# Mutations in an antibody Fv directed at an Immunity 53 family protein

An asparagine in a helix near the N terminus marks the site on the target, an Immunity 53 family protein from Xanthocytophaga. Around it lie an acidic loop and the C-terminal tail. All structures and binding effects described here are computed, not measured.

Target sequence: MNVLKWLEDWYANECNGDWEHGFGIKIETLDNPVWNVTIDLEETALEDVVIPYQYFEKQEGDFYGFKIENKQYNAFGDPSKLEFLLLNFQKIVEDTIRGPEM

Starting Fv: VH: EVKLVESGGGLVQPGGSLKLSCAASGISISAISLSWVRQTPEKRLEWVAYINYLTGDTYYPDTVKGRFTISRDNAKNSLYLQMSSLRSEDTAMYYCARTKFVRGGKLLLIVWGAGTTVTVSS VL: DIQMTQSPSSLSASLGGKVTITCKASQDISDFLAWYQHKPGKGPRLLIQYTSKLAPDIPSRFTGSGSGRDYSFSISNLEPEDIAIYYCLQYNGRFTFGGGTQLEIK

Predicted structure:
Amino acid sequence: MNVLKWLEDWYANECNGDWEHGFGIKIETLDNPVWNVTIDLEETALEDVVIPYQYFEKQEGDFYGFKIENKQYNAFGDPSKLEFLLLNFQKIVEDTIRGPEM
Amino acid sequence: EVKLVESGGGLVQPGGSLKLSCAASGISISAISLSWVRQTPEKRLEWVAYINYLTGDTYYPDTVKGRFTISRDNAKNSLYLQMSSLRSEDTAMYYCARTKFVRGGKLLLIVWGAGTTVTVSS
Amino acid sequence: DIQMTQSPSSLSASLGGKVTITCKASQDISDFLAWYQHKPGKGPRLLIQYTSKLAPDIPSRFTGSGSGRDYSFSISNLEPEDIAIYYCLQYNGRFTFGGGTQLEIK
Repeated sequence: MNVLKWLEDWYANECNGDWEHGFGIKIETLDNPVWNVTIDLEETALEDVVIPYQYFEKQEGDFYGFKIENKQYNAFGDPSKLEFLLLNFQKIVEDTIRGPEM
Repeated sequence: EVKLVESGGGLVQPGGSLKLSCAASGISISAISLSWVRQTPEKRLEWVAYINYLTGDTYYPDTVKGRFTISRDNAKNSLYLQMSSLRSEDTAMYYCARTKFVRGGKLLLIVWGAGTTVTVSS
Repeated sequence: DIQMTQSPSSLSASLGGKVTITCKASQDISDFLAWYQHKPGKGPRLLIQYTSKLAPDIPSRFTGSGSGRDYSFSISNLEPEDIAIYYCLQYNGRFTFGGGTQLEIK
């Protein structure tokens, strides 16, 4: 499943008639240049997850960073990183929801 | 709005088989986790099956494991419960229910259908 | 499995009054407790999750509280449409429900 379809499904899964009126996903570009991804986590499986800021740089112009704090996924990366920032979010979600046993 | 409509209930003899359906509308079934829950004649509620929307993994309590199979057909936007080796104690109203991951990574039943009745009797 | 003991099994109350229903778990469930309303011919309706958080569009006259193993649910300002069976659900582990409480309005 490509990450855009995965993200559509995740968003649809979080919508309950209420959540989507106050919370959501923002993808934008910022001066630097970078992609900036912000995803609200209130009432989601990730609501209580905290990930301290992490930054990775392979070489000049090849970088990304992210954190989860205050019930929000915040990630940024160089112009080539949009798909990666979404894949990073997907991995965190999938790792979180693998744990529950029925 | 998400709606779930069960069908396929009826009268069946002990040892028989029955397949329940749950038609979803207002959302793609591929985007939601789903459960079957039953209400016995004594008004007790019991979870009987779960399918994870991401992995397709299925889970059952020991009381039905090996006899019940939950499955879905994305093209028909429908959930199924195949029941076999039915017993009188399987007599119940069967509900399909949207099961969502919530805080703590826990699962919660957030939307239910109106149910379909299964009676197992000679 | 975690056992849920729900009390009382039935109760009767007057319009405009208040009722309280309790659930006791066989072990600590860390506030992962929900309350459902069930009326004939319909599916159960989620009222409260995580002990005290109202589901969308549920009136504030429904309240929940508790911790550890001991949880309570109250309905104030009772209305005729509140006639139903009420269930607790623990979801800290594999789903288990309380035995239900039939509410009558006299």

Binder residues carry the prefix HC (heavy chain) or LC (light chain), and unprefixed residues belong to the target. Numbering is sequential along each chain and follows no antibody scheme. Each design is compared with the incumbent, the best design so far, which is initially the starting Fv.

## 1. HC Y53R

HC Y53R, in CDR-H2, is predicted to weaken binding and is not kept. Arginine lies against Asn13 as the tyrosine does, and HC Leu54 gains contact with Trp6. However, the backbone hydrogen bonds from HC Ala31 to Asn13 and from HC Arg103 to Thr44 disappear. A flat ring may seat the binder against this helix better than a flexible, charged chain.

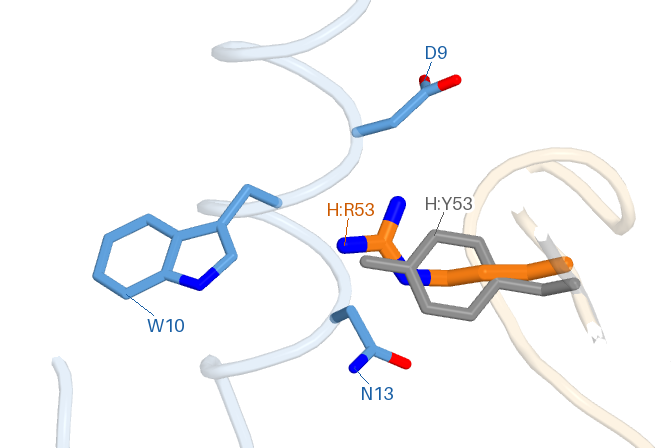
HC Y53R beside Asp9, Trp10 and Asn13, with the old side chain in gray, the new one in orange and target residues in blue. These views use one predicted model apiece and draw its polar contacts as dashes; some don't hold up in repeat predictions, and the text doesn't count them.

## 2. HC Y59F+V102P

The pair HC Y59F+V102P is predicted to be severely damaging. In CDR-H2, HC Phe59 preserves the tyrosine's contact with Met102, while in CDR-H3, HC Pro102 only grazes Glu43, Thr44 and Ala45, as valine does. Elsewhere, LC Phe95 leaves Met102 and HC Tyr53 reaches Asp9. These modest changes do not explain so large a loss, which could reflect the missing hydroxyl or proline's constraint on the loop.

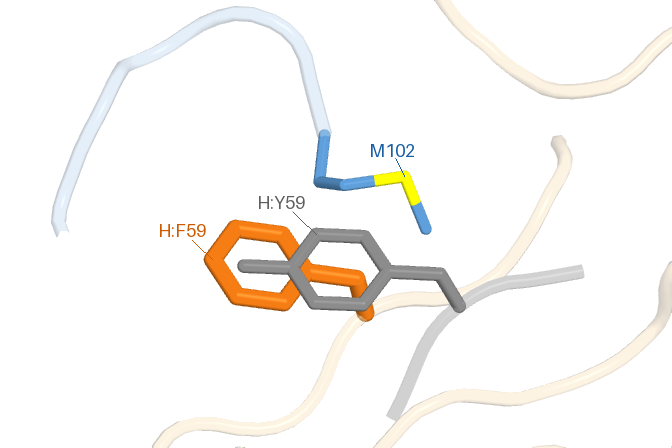
HC Y59F with target Met102.

## 3. HC K100N+G105V

In CDR-H3, HC K100N+G105V is predicted to weaken binding greatly. HC Lys100 rests against Glu14 and forms a salt bridge with it, whereas asparagine offers only a hydrogen bond to the Asn13 backbone. HC Val105 adds packing against Thr96 and Pro100 that glycine lacks, but HC Arg103 loses its salt bridge to Asp48. Lost charge pairing is a plausible cause, although the mutations cannot be judged separately.

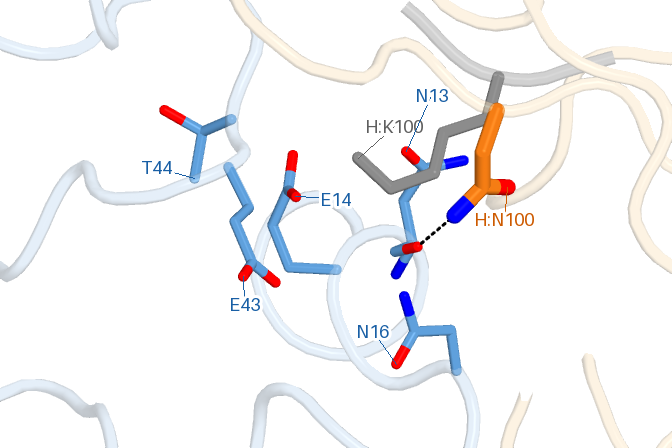
HC K100N near target Asn13, Glu14 and Glu43.

## 4. HC S33L+G104P

A large loss of binding is predicted for HC S33L+G104P. In CDR-H1, HC Ser33 brushes Asn13, and leucine finds no lasting partner. In CDR-H3, HC Pro104 fits against Ala45, Glu47 and Asp48, far more contact than glycine makes, yet the backbone hydrogen bonds from HC Ala31 to Asn13 and from HC Arg103 to Thr44 are lost. Added bulk or rigidity may displace the loops.

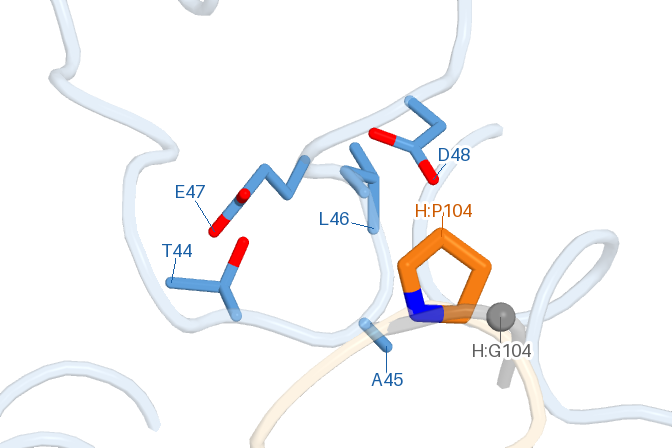
HC G104P alongside the target loop from Thr44 to Asp48.

## 5. HC L54Q

HC L54Q, in CDR-H2, is predicted to strengthen binding, and this design becomes the incumbent. Leucine packs against Ile97, whereas glutamine only skims Trp6 and Ile97, and the neighbouring HC Tyr53 now reaches Asp9. The mutated residue's own contacts do not account for the gain. A polar side chain may suit this spot better, or may let the tyrosine settle on the helix.

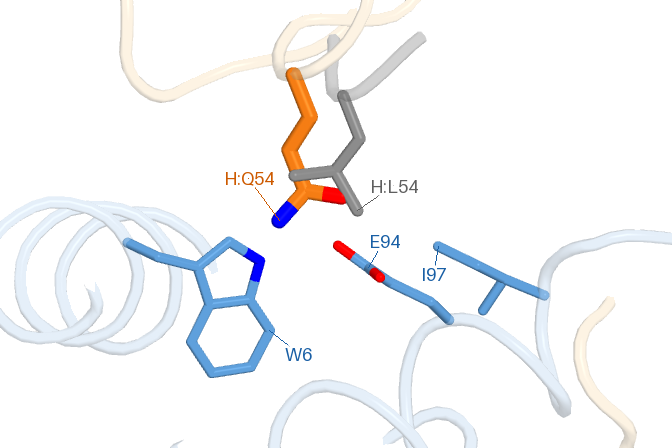
HC L54Q among target Trp6, Glu94 and Ile97.

## 6. HC Y53R

Made alongside the retained HC Gln54, HC Y53R is predicted to be damaging. Arginine keeps the contact with Asn13 but not the one with Asp9. Although HC Gln54 gains hydrogen bonds to Trp6 and Glu94, HC Arg98 loses its bond to the Cys15 backbone and HC Trp47 leaves Met102. The same outcome in both backgrounds suggests a preference for tyrosine itself.

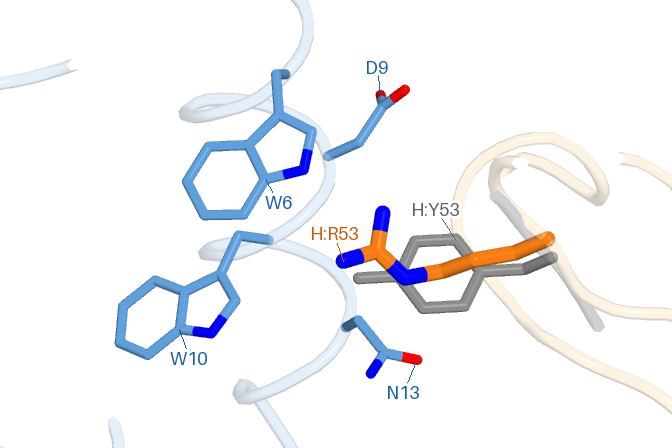
HC Y53R with target Trp6, Asp9, Trp10 and Asn13.

## 7. HC I32S

The CDR-H1 mutation HC I32S is predicted to be tolerated, with no clear gain, so the incumbent stands. Isoleucine and serine both make only glancing contact with Asn13, and the other contacts are unchanged. This side chain probably contributes little to the interface.

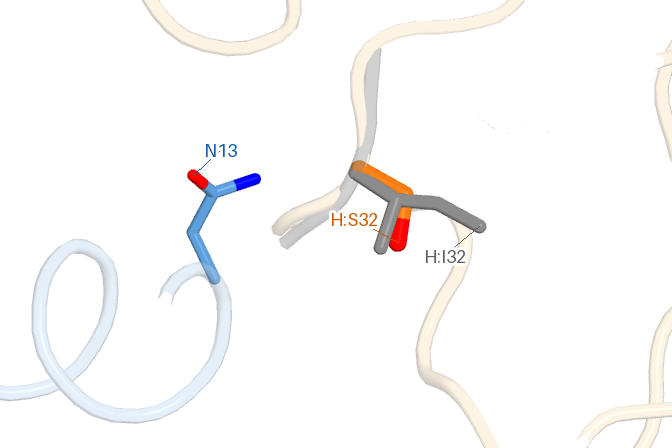
HC I32S next to target Asn13.

## 8. HC A31V+K106R

HC A31V+K106R is predicted to be advantageous, and both mutations join HC L54Q in the incumbent. In CDR-H1, valine retains alanine's contact with Ala12 and its backbone hydrogen bond to Asn13, and extends to Asp9. In CDR-H3, HC Lys106 has no stable partner, whereas arginine lies against target Arg98. The like charges should repel, but flat guanidinium groups can stack, which may offset the cost.

Elsewhere, HC Tyr59 gains Glu101, while contacts from HC Trp47 to Met102, HC Arg98 to Cys15 and LC Pro56 to Asp18 lapse. Either mutation, or both, could supply the benefit.

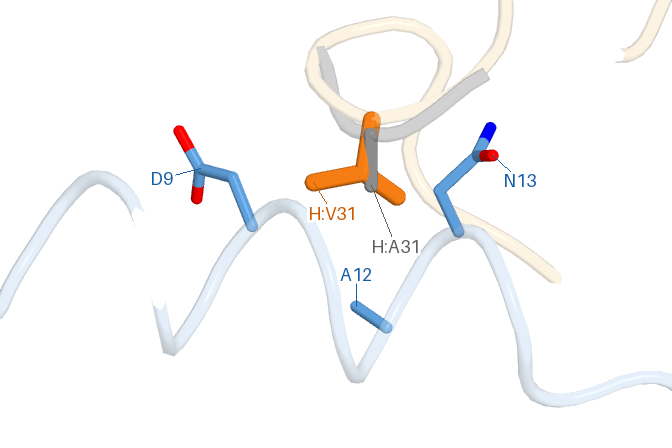
HC A31V facing target Asp9, Ala12 and Asn13.

## 9. HC Y53N + LC G93D

Combining HC Y53N + LC G93D is predicted to weaken binding. The short asparagine gives up the tyrosine's packing against Asp9 and Asn13, and HC Val31 loses its backbone hydrogen bond to Asn13, although HC Arg98 gains a bond to that residue. In CDR-L3, LC Gly93 lightly touches Pro100 and Met102, and aspartate makes no persistent contact. Removal of the ring is a likely contributor, but a new negative charge near an acidic target may also matter.

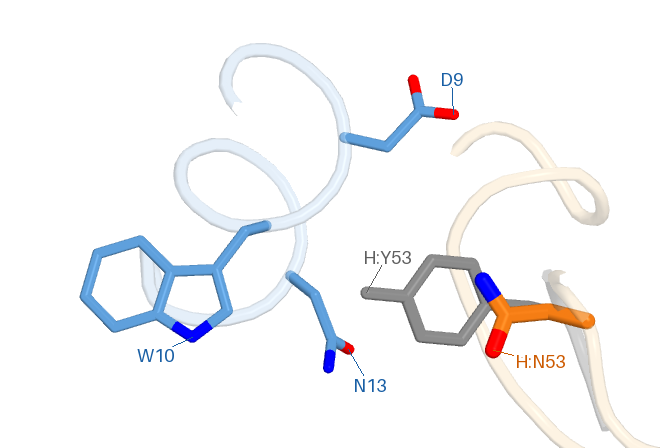
HC Y53N with target Asp9, Trp10 and Asn13.

## 10. LC K53L+G93D

LC K53L+G93D is predicted to be damaging. In CDR-L2, LC Lys53 forms a salt bridge with Glu43 that leucine cannot replace. LC Asp93, like the glycine, remains at the fringe of Pro100 and Met102. The lost ion pair is the simplest explanation, but LC G93D also appears in design 9 and could contribute to both results.

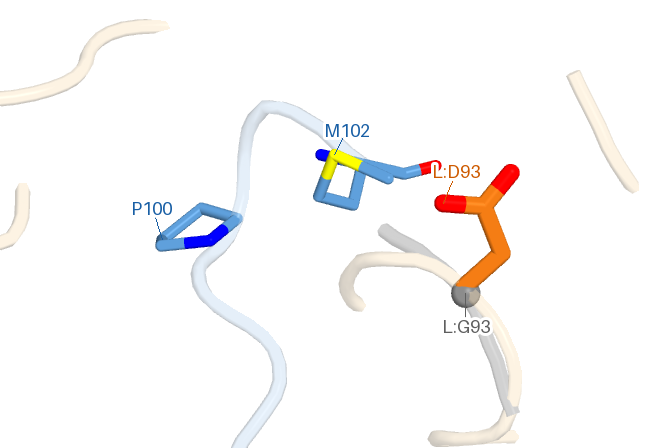
LC G93D near target Pro100 and Met102.

## 11. HC Y53T+L107F

With HC Y53T+L107F, binding is predicted to weaken sharply. Threonine loses the tyrosine's hold on Asp9 and Asn13, and HC Val31 loses both its packing against Ala12 and its hydrogen bond to Asn13. In CDR-H3, HC Phe107 keeps leucine's contact with Pro100 and adds Gly99. As in design 9, the tyrosine appears to support CDR-H1 against the helix, though a penalty from the larger phenylalanine cannot be excluded.

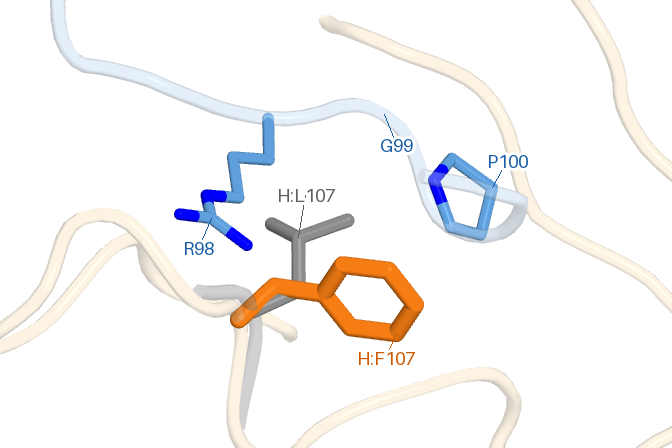
HC L107F beside target Arg98, Gly99 and Pro100.

## 12. HC K100R+F101T

The adjacent CDR-H3 mutations HC K100R+F101T are predicted to be highly damaging. Arginine keeps the salt bridge to Glu14 and adds hydrogen bonds to the Glu14 and Glu43 backbones, but lacks lysine's packing against Glu14. Threonine still meets Ile97, with much less nonpolar surface than phenylalanine. The contacts alone do not explain the size of the loss. Possibly the new hydrogen bonds are a poor exchange for close packing.

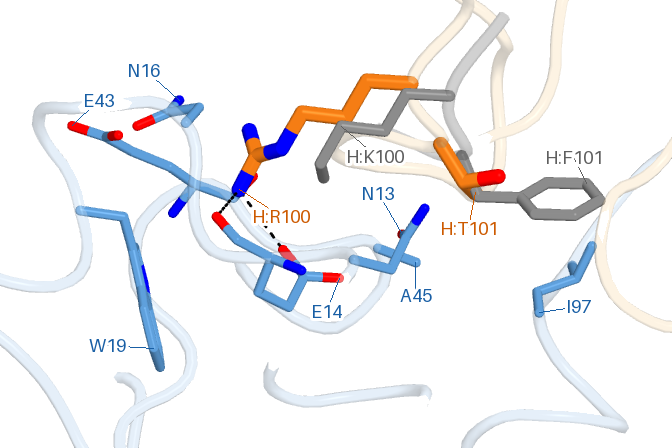
HC K100R+F101T amid target residues including Glu14, Glu43 and Ile97.

## 13. HC R103S+R106T

HC R103S+R106T, also in CDR-H3, is predicted to weaken binding. HC Arg103 lies along Glu47 and pairs with Asp48, whereas serine only hydrogen bonds to Asp48. HC Thr106 scarcely reaches target Arg98, removing both the like-charge approach and the packing. A new salt bridge from LC Lys53 to Glu47 apparently does not compensate for shortening these side chains.

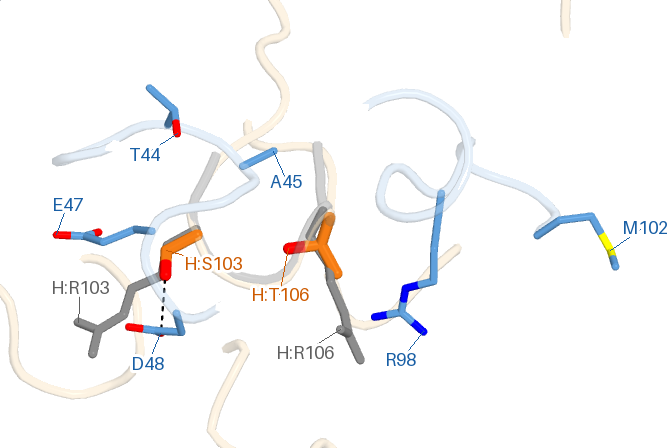
HC R103S+R106T with target Glu47, Asp48 and Arg98.

## 14. HC Y50K+R106Q

Much weaker binding is predicted for HC Y50K+R106Q. In CDR-H2, HC Tyr50 rests on Pro100, a commonly favorable pairing of aromatic and proline rings, while lysine only brushes Glu101. HC Gln106 largely withdraws from target Arg98. Both mutations remove packing from the target's tail, which seems to outweigh the apparently better match of charges.

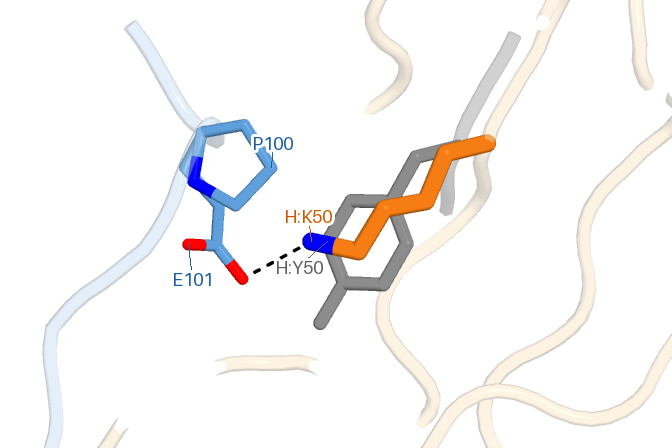
HC Y50K near target Pro100 and Glu101.

## 15. HC G105D

On its own, HC G105D in CDR-H3 is predicted to be damaging. The incumbent's glycine forms a main-chain hydrogen bond with target Arg98, which aspartate trades for contact with Ile97 and Pro100. HC Tyr50 and HC Tyr59 shift from Pro100 to Met102, and HC Tyr53 leaves Asp9. A side chain here probably prevents the backbones from approaching closely, and crowding would also be consistent with the valine in design 3.

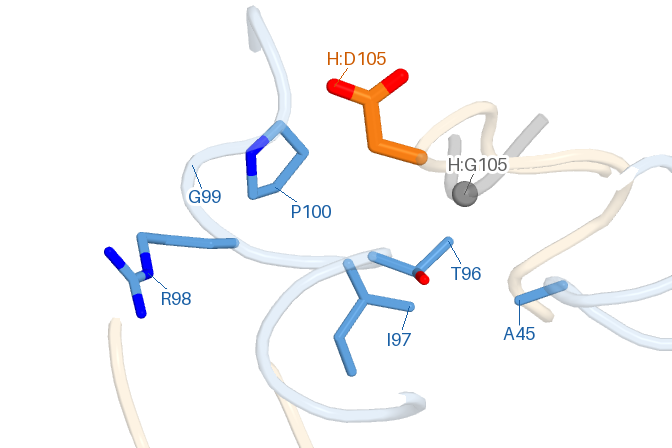
HC G105D with target Ala45 and the stretch from Thr96 to Pro100.

## Final design

The best design overall is design 8, which carries HC A31V+L54Q+K106R. It is predicted to bind far more strongly than the starting Fv, and its interface is modelled with confidence.

Final Fv: VH: EVKLVESGGGLVQPGGSLKLSCAASGISISVISLSWVRQTPEKRLEWVAYINYQTGDTYYPDTVKGRFTISRDNAKNSLYLQMSSLRSEDTAMYYCARTKFVRGGRLLLIVWGAGTTVTVSS VL: DIQMTQSPSSLSASLGGKVTITCKASQDISDFLAWYQHKPGKGPRLLIQYTSKLAPDIPSRFTGSGSGRDYSFSISNLEPEDIAIYYCLQYNGRFTFGGGTQLEIK

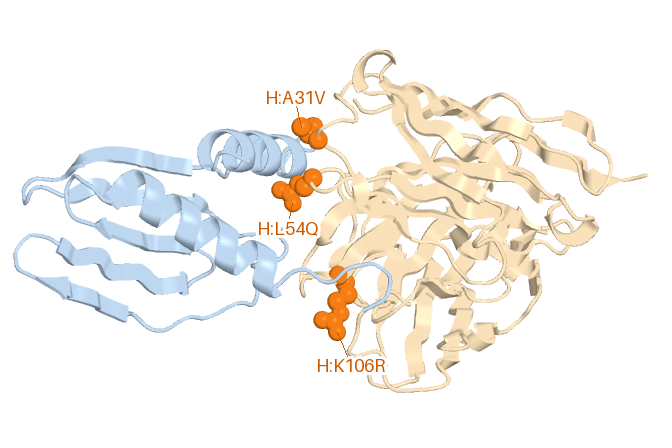
The whole final complex, with the target in pale blue, the binder in pale orange and the side chains of HC A31V+L54Q+K106R as orange spheres.

## What the target wants from a binder

At the N-terminal helix, the predictions favor the aromatic HC Tyr53 over Asp9 and Asn13, the polar HC Gln54 near Trp6, and a small nonpolar residue such as HC Val31, whose backbone bonds to Asn13. The acidic residues are best met by long, positive side chains: HC Lys100 for Glu14, HC Arg103 for Glu47 and Asp48, and LC Lys53 for Glu43.

Along the tail, the predictions favor close packing, with HC Phe101 on Ile97, HC Arg106 on target Arg98, and HC Tyr50, HC Tyr59 and HC Leu107 around Pro100. HC Gly105 leaves room for the backbones to pair. Of these preferences, only those for HC Tyr53, HC Gln54 and HC Gly105 rest on isolated mutations, and the others are inferred from paired ones.

The predictions disfavor replacing the interface aromatics, removing the positive partners of the acidic residues, and introducing proline or replacing glycine at the tip of CDR-H3. Extra contacts alone are a poor guide, since several designs gain them while losing backbone hydrogen bonds and are predicted to bind more weakly.